How does a small helical protein take hold of a surface that is charged in one place and greasy in the next? That was the problem posed by this site on an archaeal HEPN domain-containing protein. Its helices presented acids and bases side by side, while its loops offered aromatic rings, prolines and exposed backbone. Burying any polar group there meant stripping away water and supplying a partner in return.

The target sequence was: MSNLEEATRWLKQGERDLGAAMVLMDKEFYESACFHAQQASEKALKSLLFMKGQRTIITHSTRELFREVKKVIPEFKDLGRASMELDKHYIPPRYPDAFPSGSPFEYYTKEDADKCIKYAESILAEVRNFLAK

The starting binder, a 93-residue minibinder, was: SEKKLKMLRRLVKKLQTLMVDLLDEALQKFKKKNPNPSPKAIAEYDKLKDRMLEEIYKQSKKALKIKENGEDDEDQDDKLVAAVKEIMIKKFN

The two are predicted to dock like this:
Amino acid sequence: MSNLEEATRWLKQGERDLGAAMVLMDKEFYESACFHAQQASEKALKSLLFMKGQRTIITHSTRELFREVKKVIPEFKDLGRASMELDKHYIPPRYPDAFPSGSPFEYYTKEDADKCIKYAESILAEVRNFLAK
Amino acid sequence: SEKKLKMLRRLVKKLQTLMVDLLDEALQKFKKKNPNPSPKAIAEYDKLKDRMLEEIYKQSKKALKIKENGEDDEDQDDKLVAAVKEIMIKKFN
């Protein structure tokens, strides 16, 4: 499988995650929307690393993946803030009792989900620009 | 109440930022020490990550409980975050 074929498969899955995030947002599952926005961005950034021939990627951190992308594609748009903010949502609370009151989903708002989706849209748009060439 | 939940959400977001920063620091140390990591080294790093996550959630829950019983004071938020950070550094550094 070529680097471009591998990258394309990862971006396609990232697009699926972004679509899922939008549906979850519409159904008011804001915590899940944030998670899937992060997953979309993670897969999209990985796609560029695979396009550039990287074979081992040990991280789920969108902040770290963005740094690695900037190393191999210096002209990639500065999406460091988007990547950092999305990182907060890869690692959701593991237990319903992680908070002193309420359930973890109650700590997420529509505003949180909207920001996560906008950040993910920005990352995927920039990744598409490099894969379309 | 809505006001109390908004106050707790603000502290949660600061604690999430701390979590991401601490995990990033651990990753950078691991990469520096292991430029071509073996499967065993990766497994040990994953175990470290899990222990750090368990501990920061434990300390975050304590900080949120203190905040829940307190007033709406952003300076208290920063003190609570700093206290959690100190505990994490002592345990994992």

Every structure was a computer model, and computation alone decided whether a change strengthened, weakened or preserved binding.

The binder met the target with two helices. Along helix 1, its L5, R9 and V12 gathered around the target's Y107, its V20 rested on the target's D87 and K88, and its D21 and D24 paired with target arginines. Helix 2 ran past the target loop that included D97, F99 and P100. Each step made one substitution in the current lead, the best binder up to that point, and was judged against it.

We begin in helix 1 with V20L, as a result of which predicted affinity decreased. Valine had nestled against the target's D87 and K88. Leucine, longer by one carbon, kept D87 but traded K88 for R63. The extra reach apparently moved the side chain off a spot that suited it, and the starting design remained the current lead.

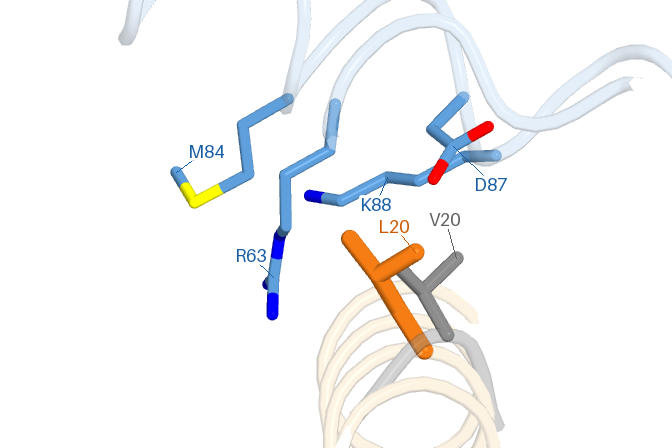
V20L near the target's R63, D87 and K88, with the old side chain gray, the new one orange and target residues blue. In every panel, a dashed line is a polar contact in that particular model; a bond that most other predictions lack is treated as absent in the text.

K65F, in helix 2, appeared inconsequential for predicted binding. The lysine had only grazed the target's P100, and the phenylalanine did no more. An aromatic ring can stack well on proline, but this one seemed too peripheral to do so, and it was not kept.

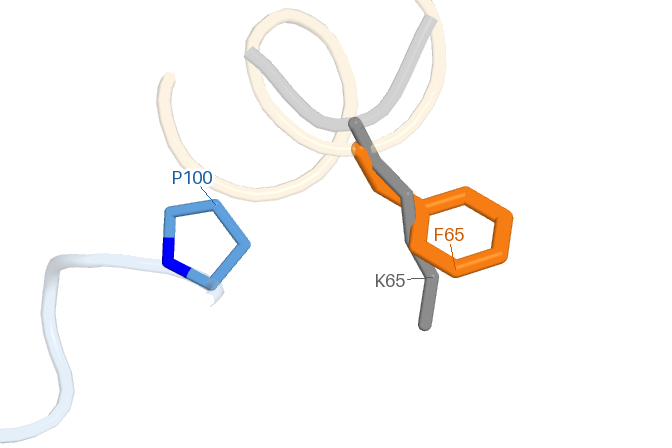
K65F beside the target's P100.

The R9F change hurt binding in the model. In helix 1, arginine had hydrogen-bonded to the backbone of the target's E106 while lying against Y107 and T109. Phenylalanine, with no donor to offer, kept only Y107. Farther away, the binder's K61 lost its salt bridge and its E68 lost a hydrogen bond, so the cost may have been more than local.

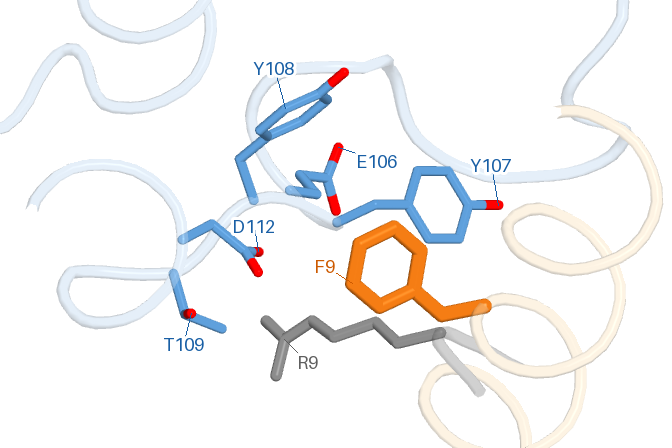
R9F with the target's E106, Y107 and T109.

Next came L64Y, in helix 2, and here the substitution raised predicted binding. Leucine had covered the target's F99 and P100. Tyrosine held both, extended to A98 and hydrogen-bonded to that residue's backbone. The binder's L8 and V12 also closed onto P100, although its K61 gave up a hydrogen bond to the target's D97 backbone. A broad ring with a polar tip plausibly matched this mixture of nonpolar surface and exposed backbone. This design became the current lead.

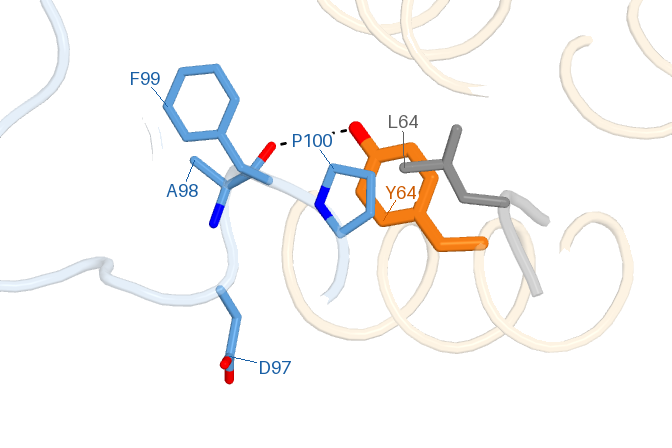
L64Y against the target's A98, F99 and P100.

With K13H, back in helix 1, computed affinity held. Lysine had formed a salt bridge with the target's D112, whereas the shorter, mostly neutral histidine merely brushed D112 and K88. That ion pair was apparently worth little, perhaps because water competed for it. With nothing gained, the lysine stayed.

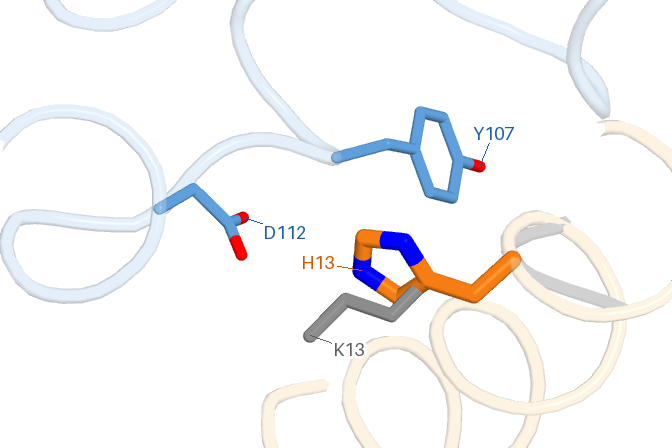
K13H near the target's Y107 and D112.

Y64I appeared detrimental to predicted binding. Isoleucine still touched the target's F99 and P100, but it lost both the packing and the hydrogen bond at A98, and the binder's L8 and V12 slipped off P100. Much of what tyrosine had brought was undone, suggesting that nonpolar character alone was not enough.

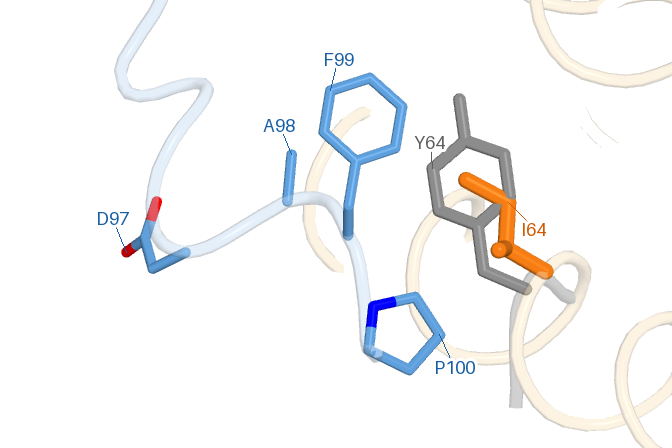
Y64I along the target loop from D97 to P100.

The V20E change hurt modelled binding. Glutamate preserved valine's contacts with the target's D87 and K88 and even added a hydrogen bond to the K88 backbone. However, it placed a negative charge beside D87, and the binder's T17 lost its own hydrogen bond to K88. Those costs probably outweighed the new bond.

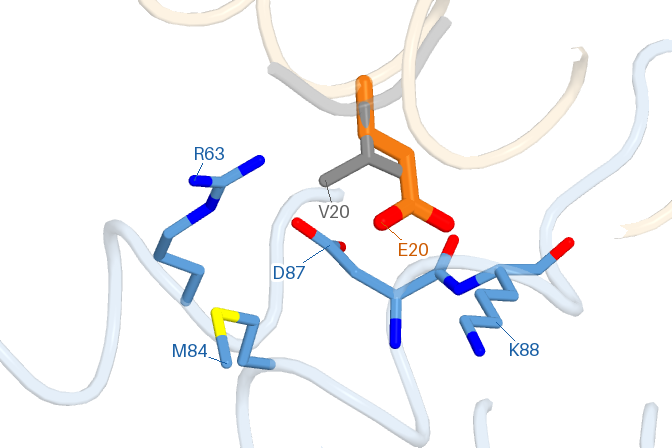
V20E beside the target's D87 and K88.

Then came M19R, one position along helix 1, which raised computed binding. In the current lead, methionine made only glancing contact with the target's K88. Arginine hydrogen-bonded to the K88 backbone and formed a salt bridge with the target's D97, while the binder's K61 let go of that aspartate and settled on A98. The long side chain, ending in a charged group rich in donors, seemed well suited to linking backbone and carboxylate. The current lead now carried M19R/L64Y.

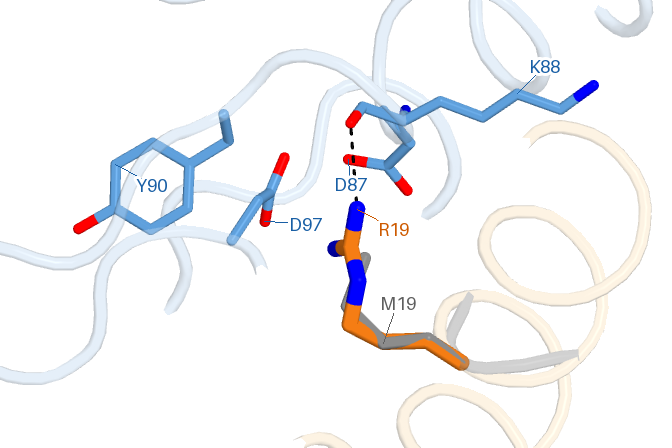
M19R with the target's K88 and D97.

As a result of R9N, predicted affinity decreased. Asparagine can donate hydrogen bonds, yet it lost the target's E106 backbone and T109, retaining only Y107, just as phenylalanine had. Taken together, the two replacements suggested that this position needed both arginine's reach and its polar end.

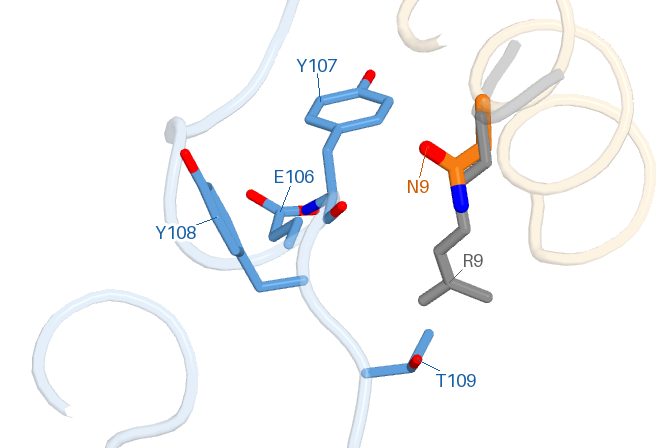
R9N with the target's E106, Y107 and T109.

E68Y, in helix 2, appeared detrimental to binding in the calculation. Glutamate had hydrogen-bonded to both the backbone and the side chain of the target's S101. Tyrosine found no lasting contact, and the binder's nearby Y64 lost its packing on the target's A98. The carboxylate had probably anchored this edge of the interface.

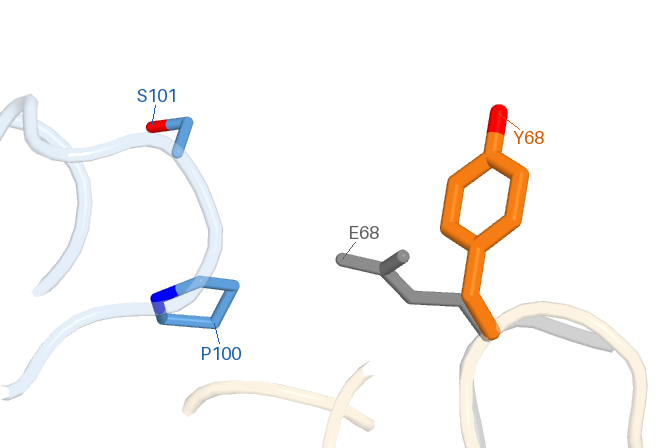
E68Y near the target's P100 and S101.

The D21Q change was predicted to hurt binding. Aspartate, in helix 1, had formed a salt bridge with the target's R63, which the neutral glutamine scarcely reached. Compare this with the binder's K13, which had given up its ion pair at no evident cost: salt bridges that look alike need not be worth the same.

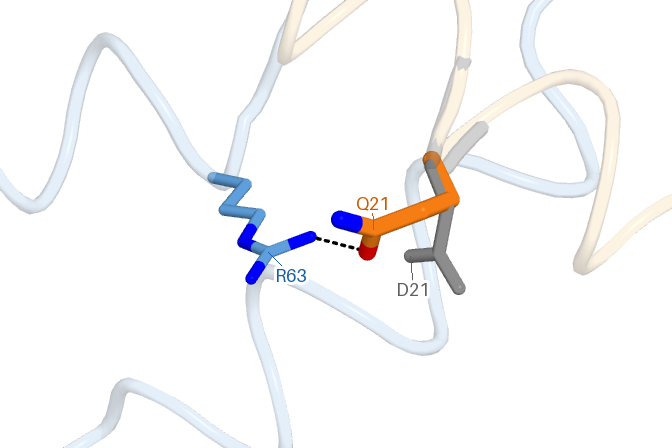
D21Q facing the target's R63.

With T17F, a turn earlier on that helix, modelled binding fell. Threonine had hydrogen-bonded to the target's K88. Phenylalanine lay against K88 and E85 instead, and the binder's D24 lost its packing on the target's R63. A nonpolar ring between charged residues was presumably a poor exchange for a small hydroxyl.

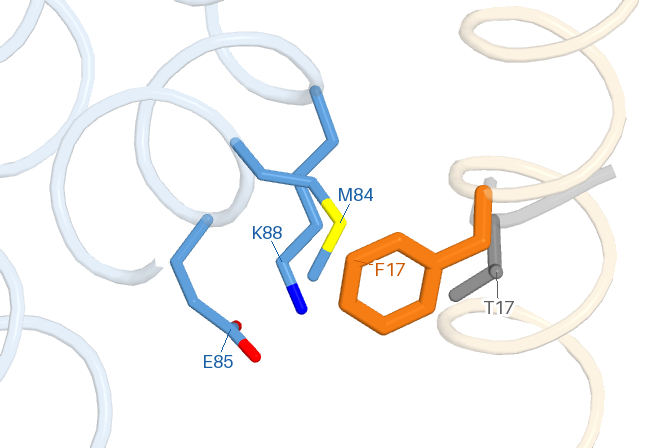
T17F beside the target's E85 and K88.

As a result of V20W, predicted affinity decreased sharply. Tryptophan looked productive, keeping the target's D87 and K88, adding Y90 and hydrogen-bonding to the D87 backbone. Elsewhere, though, the binder's L8, Q16 and Y57 lost contact with the target's Y107, K88 and P96, respectively. The bulky ring may have disturbed the seating of both helices. Leucine, glutamate and tryptophan were all larger than valine, which pointed to limited room.

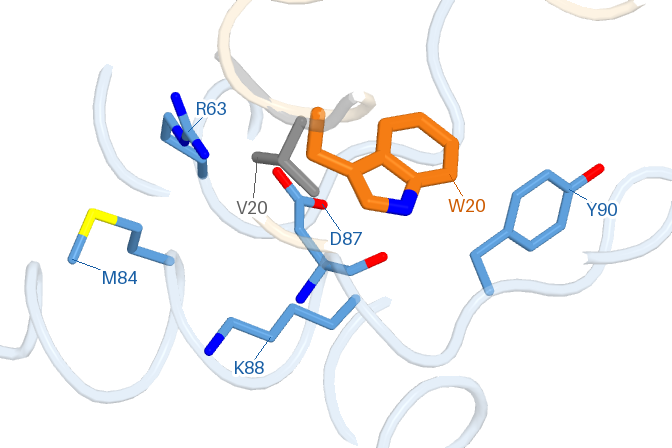
V20W among the target's D87, K88 and Y90.

Y64E appeared detrimental to computed binding. Where tyrosine had spread across the target's A98, F99 and P100, glutamate touched only P100. The binder's L8 and V12 again left that proline, and its R19 lost the salt bridge to the target's D97. Like isoleucine, glutamate lacked the broad ring that seemed to organize this patch.

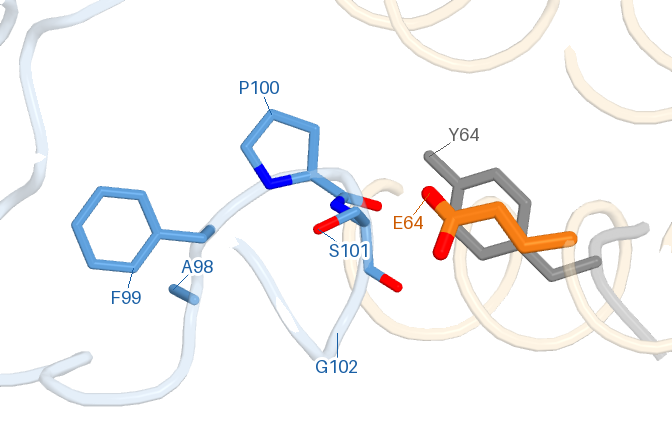
Y64E near the target's A98, F99 and P100.

The Y57R change, in helix 2, helped predicted binding. Tyrosine had lain along the target loop from Y95 to A98. Arginine kept the packing on A98 and exchanged the rest for hydrogen bonds to the backbone of P96 and D97. Meanwhile the binder's R19 packed onto the target's D97, and its D50 regained a salt bridge with the target's R94. Exposed carbonyls accept hydrogen bonds, so this stretch probably preferred arginine's donors to a covering ring. The current lead became M19R/Y57R/L64Y.

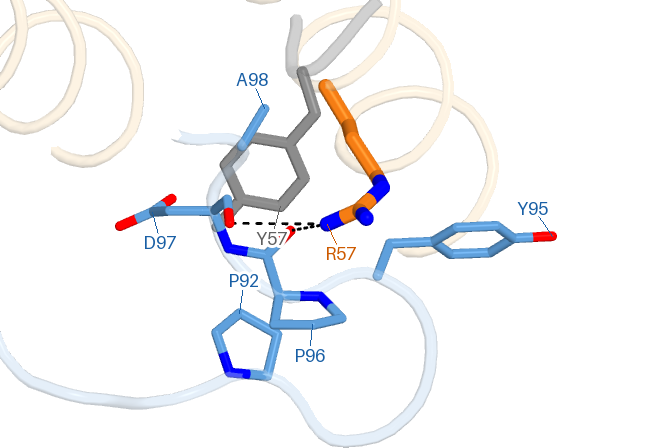
Y57R along the target loop at Y95, P96, D97 and A98.

Next, L53I lowered binding in the model. Leucine, a turn earlier in helix 2, had touched the target's P92 and Y95, while isoleucine reached only Y95. The binder's R19 and R57 each lost a contact with the target's D97 as well. Because the two side chains are isomers, the likely cause was shape, with isoleucine branching closer to the backbone.

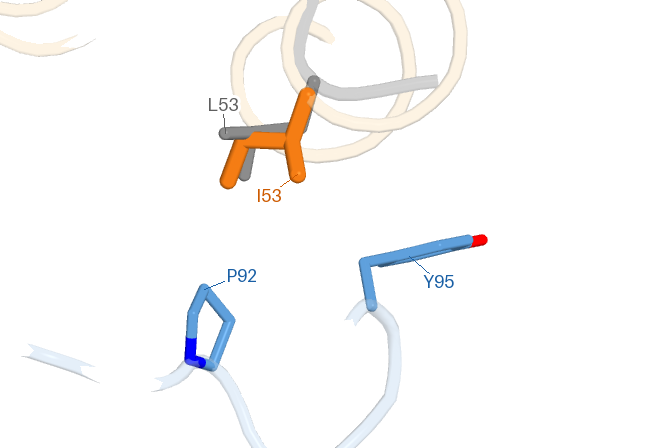
L53I with the target's P92 and Y95.

Y64I was then tried on this newer lead, and predicted affinity decreased steeply. Isoleucine now held only the target's P100, losing F99 along with the packing and hydrogen bond at A98. The binder's L8 and V12 came off P100, and its Q16 lost a hydrogen bond to the target's D97. The penalty was larger than before, perhaps because more of the interface now depended on how this loop sat.

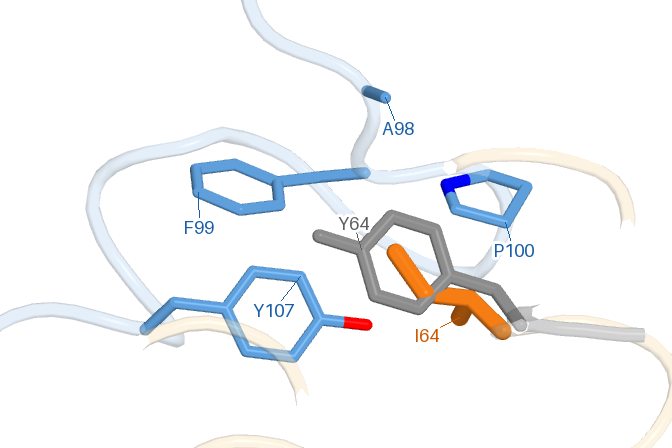
Y64I near the target's A98, F99 and P100.

V20E was also repeated, and it again appeared detrimental to predicted binding. Glutamate touched the target's D87 and K88 as valine had, but brought its like charge close to D87, this time without a compensating hydrogen bond. The binder's R19 also lost its packing on the target's D97. The newer lead seemed no more tolerant of a larger, acidic residue here.

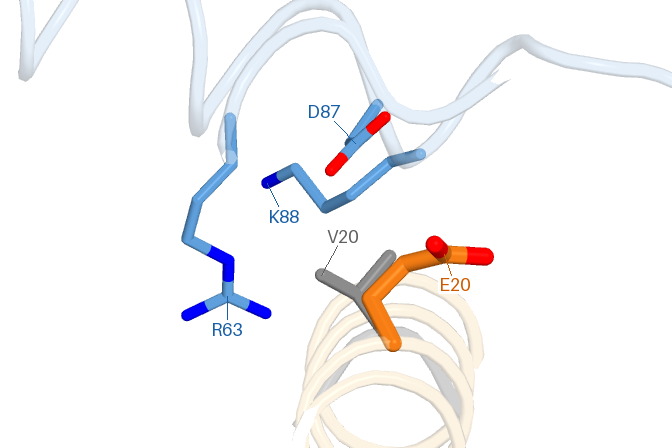
V20E with the target's R63, D87 and K88.

The D24E change, in helix 1, hurt computed binding. Aspartate had packed on the target's R63 and formed salt bridges with both R63 and R67. Glutamate kept only R67 and remained near the target's acidic E64. The charge was identical, so the added methylene had probably carried the carboxylate out of position to serve both arginines.

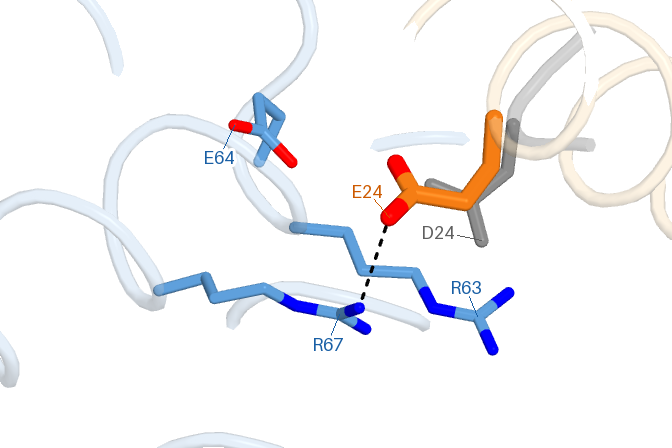
D24E among the target's R63, E64 and R67.

The best design overall was therefore M19R/Y57R/L64Y. It was predicted to bind far better than the starting design, and its interface was modelled with confidence.

Its sequence was: SEKKLKMLRRLVKKLQTLRVDLLDEALQKFKKKNPNPSPKAIAEYDKLKDRMLEEIRKQSKKAYKIKENGEDDEDQDDKLVAAVKEIMIKKFN

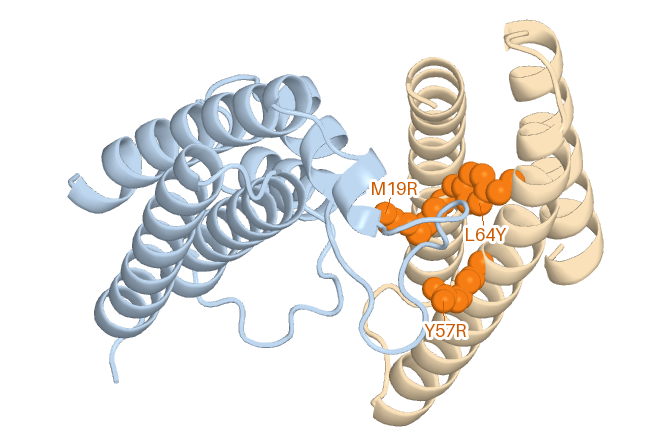
The whole final complex, with the target pale blue, the binder pale orange and the side chains that differ from the start as orange spheres.

So what did this target want from a binder? Above all, the predictions favored close engagement of the target loop from P96 to S101. That meant arginines at binder positions 19 and 57, for the target's D97 and nearby backbone, and tyrosine at 64 across the target's A98, F99 and P100, supported by the binder's L8 and V12. On either side, they favored leucine at 53 against the target's P92 and Y95, and glutamate at 68 for its S101.

Along helix 1, the predictions favored arginine at 9 to reach the target's E106 backbone, threonine at 17 and compact valine at 20 beside its K88, and aspartates at 21 and 24 facing its R63 and R67. Binder positions 13 and 65 tolerated the replacements tried. The things to avoid were extra bulk or negative charge at 20, loss of the ring at 64, aromatics at 9, 17 or 68, and seemingly conservative swaps at 21, 24 or 53 that altered charge, reach or branching.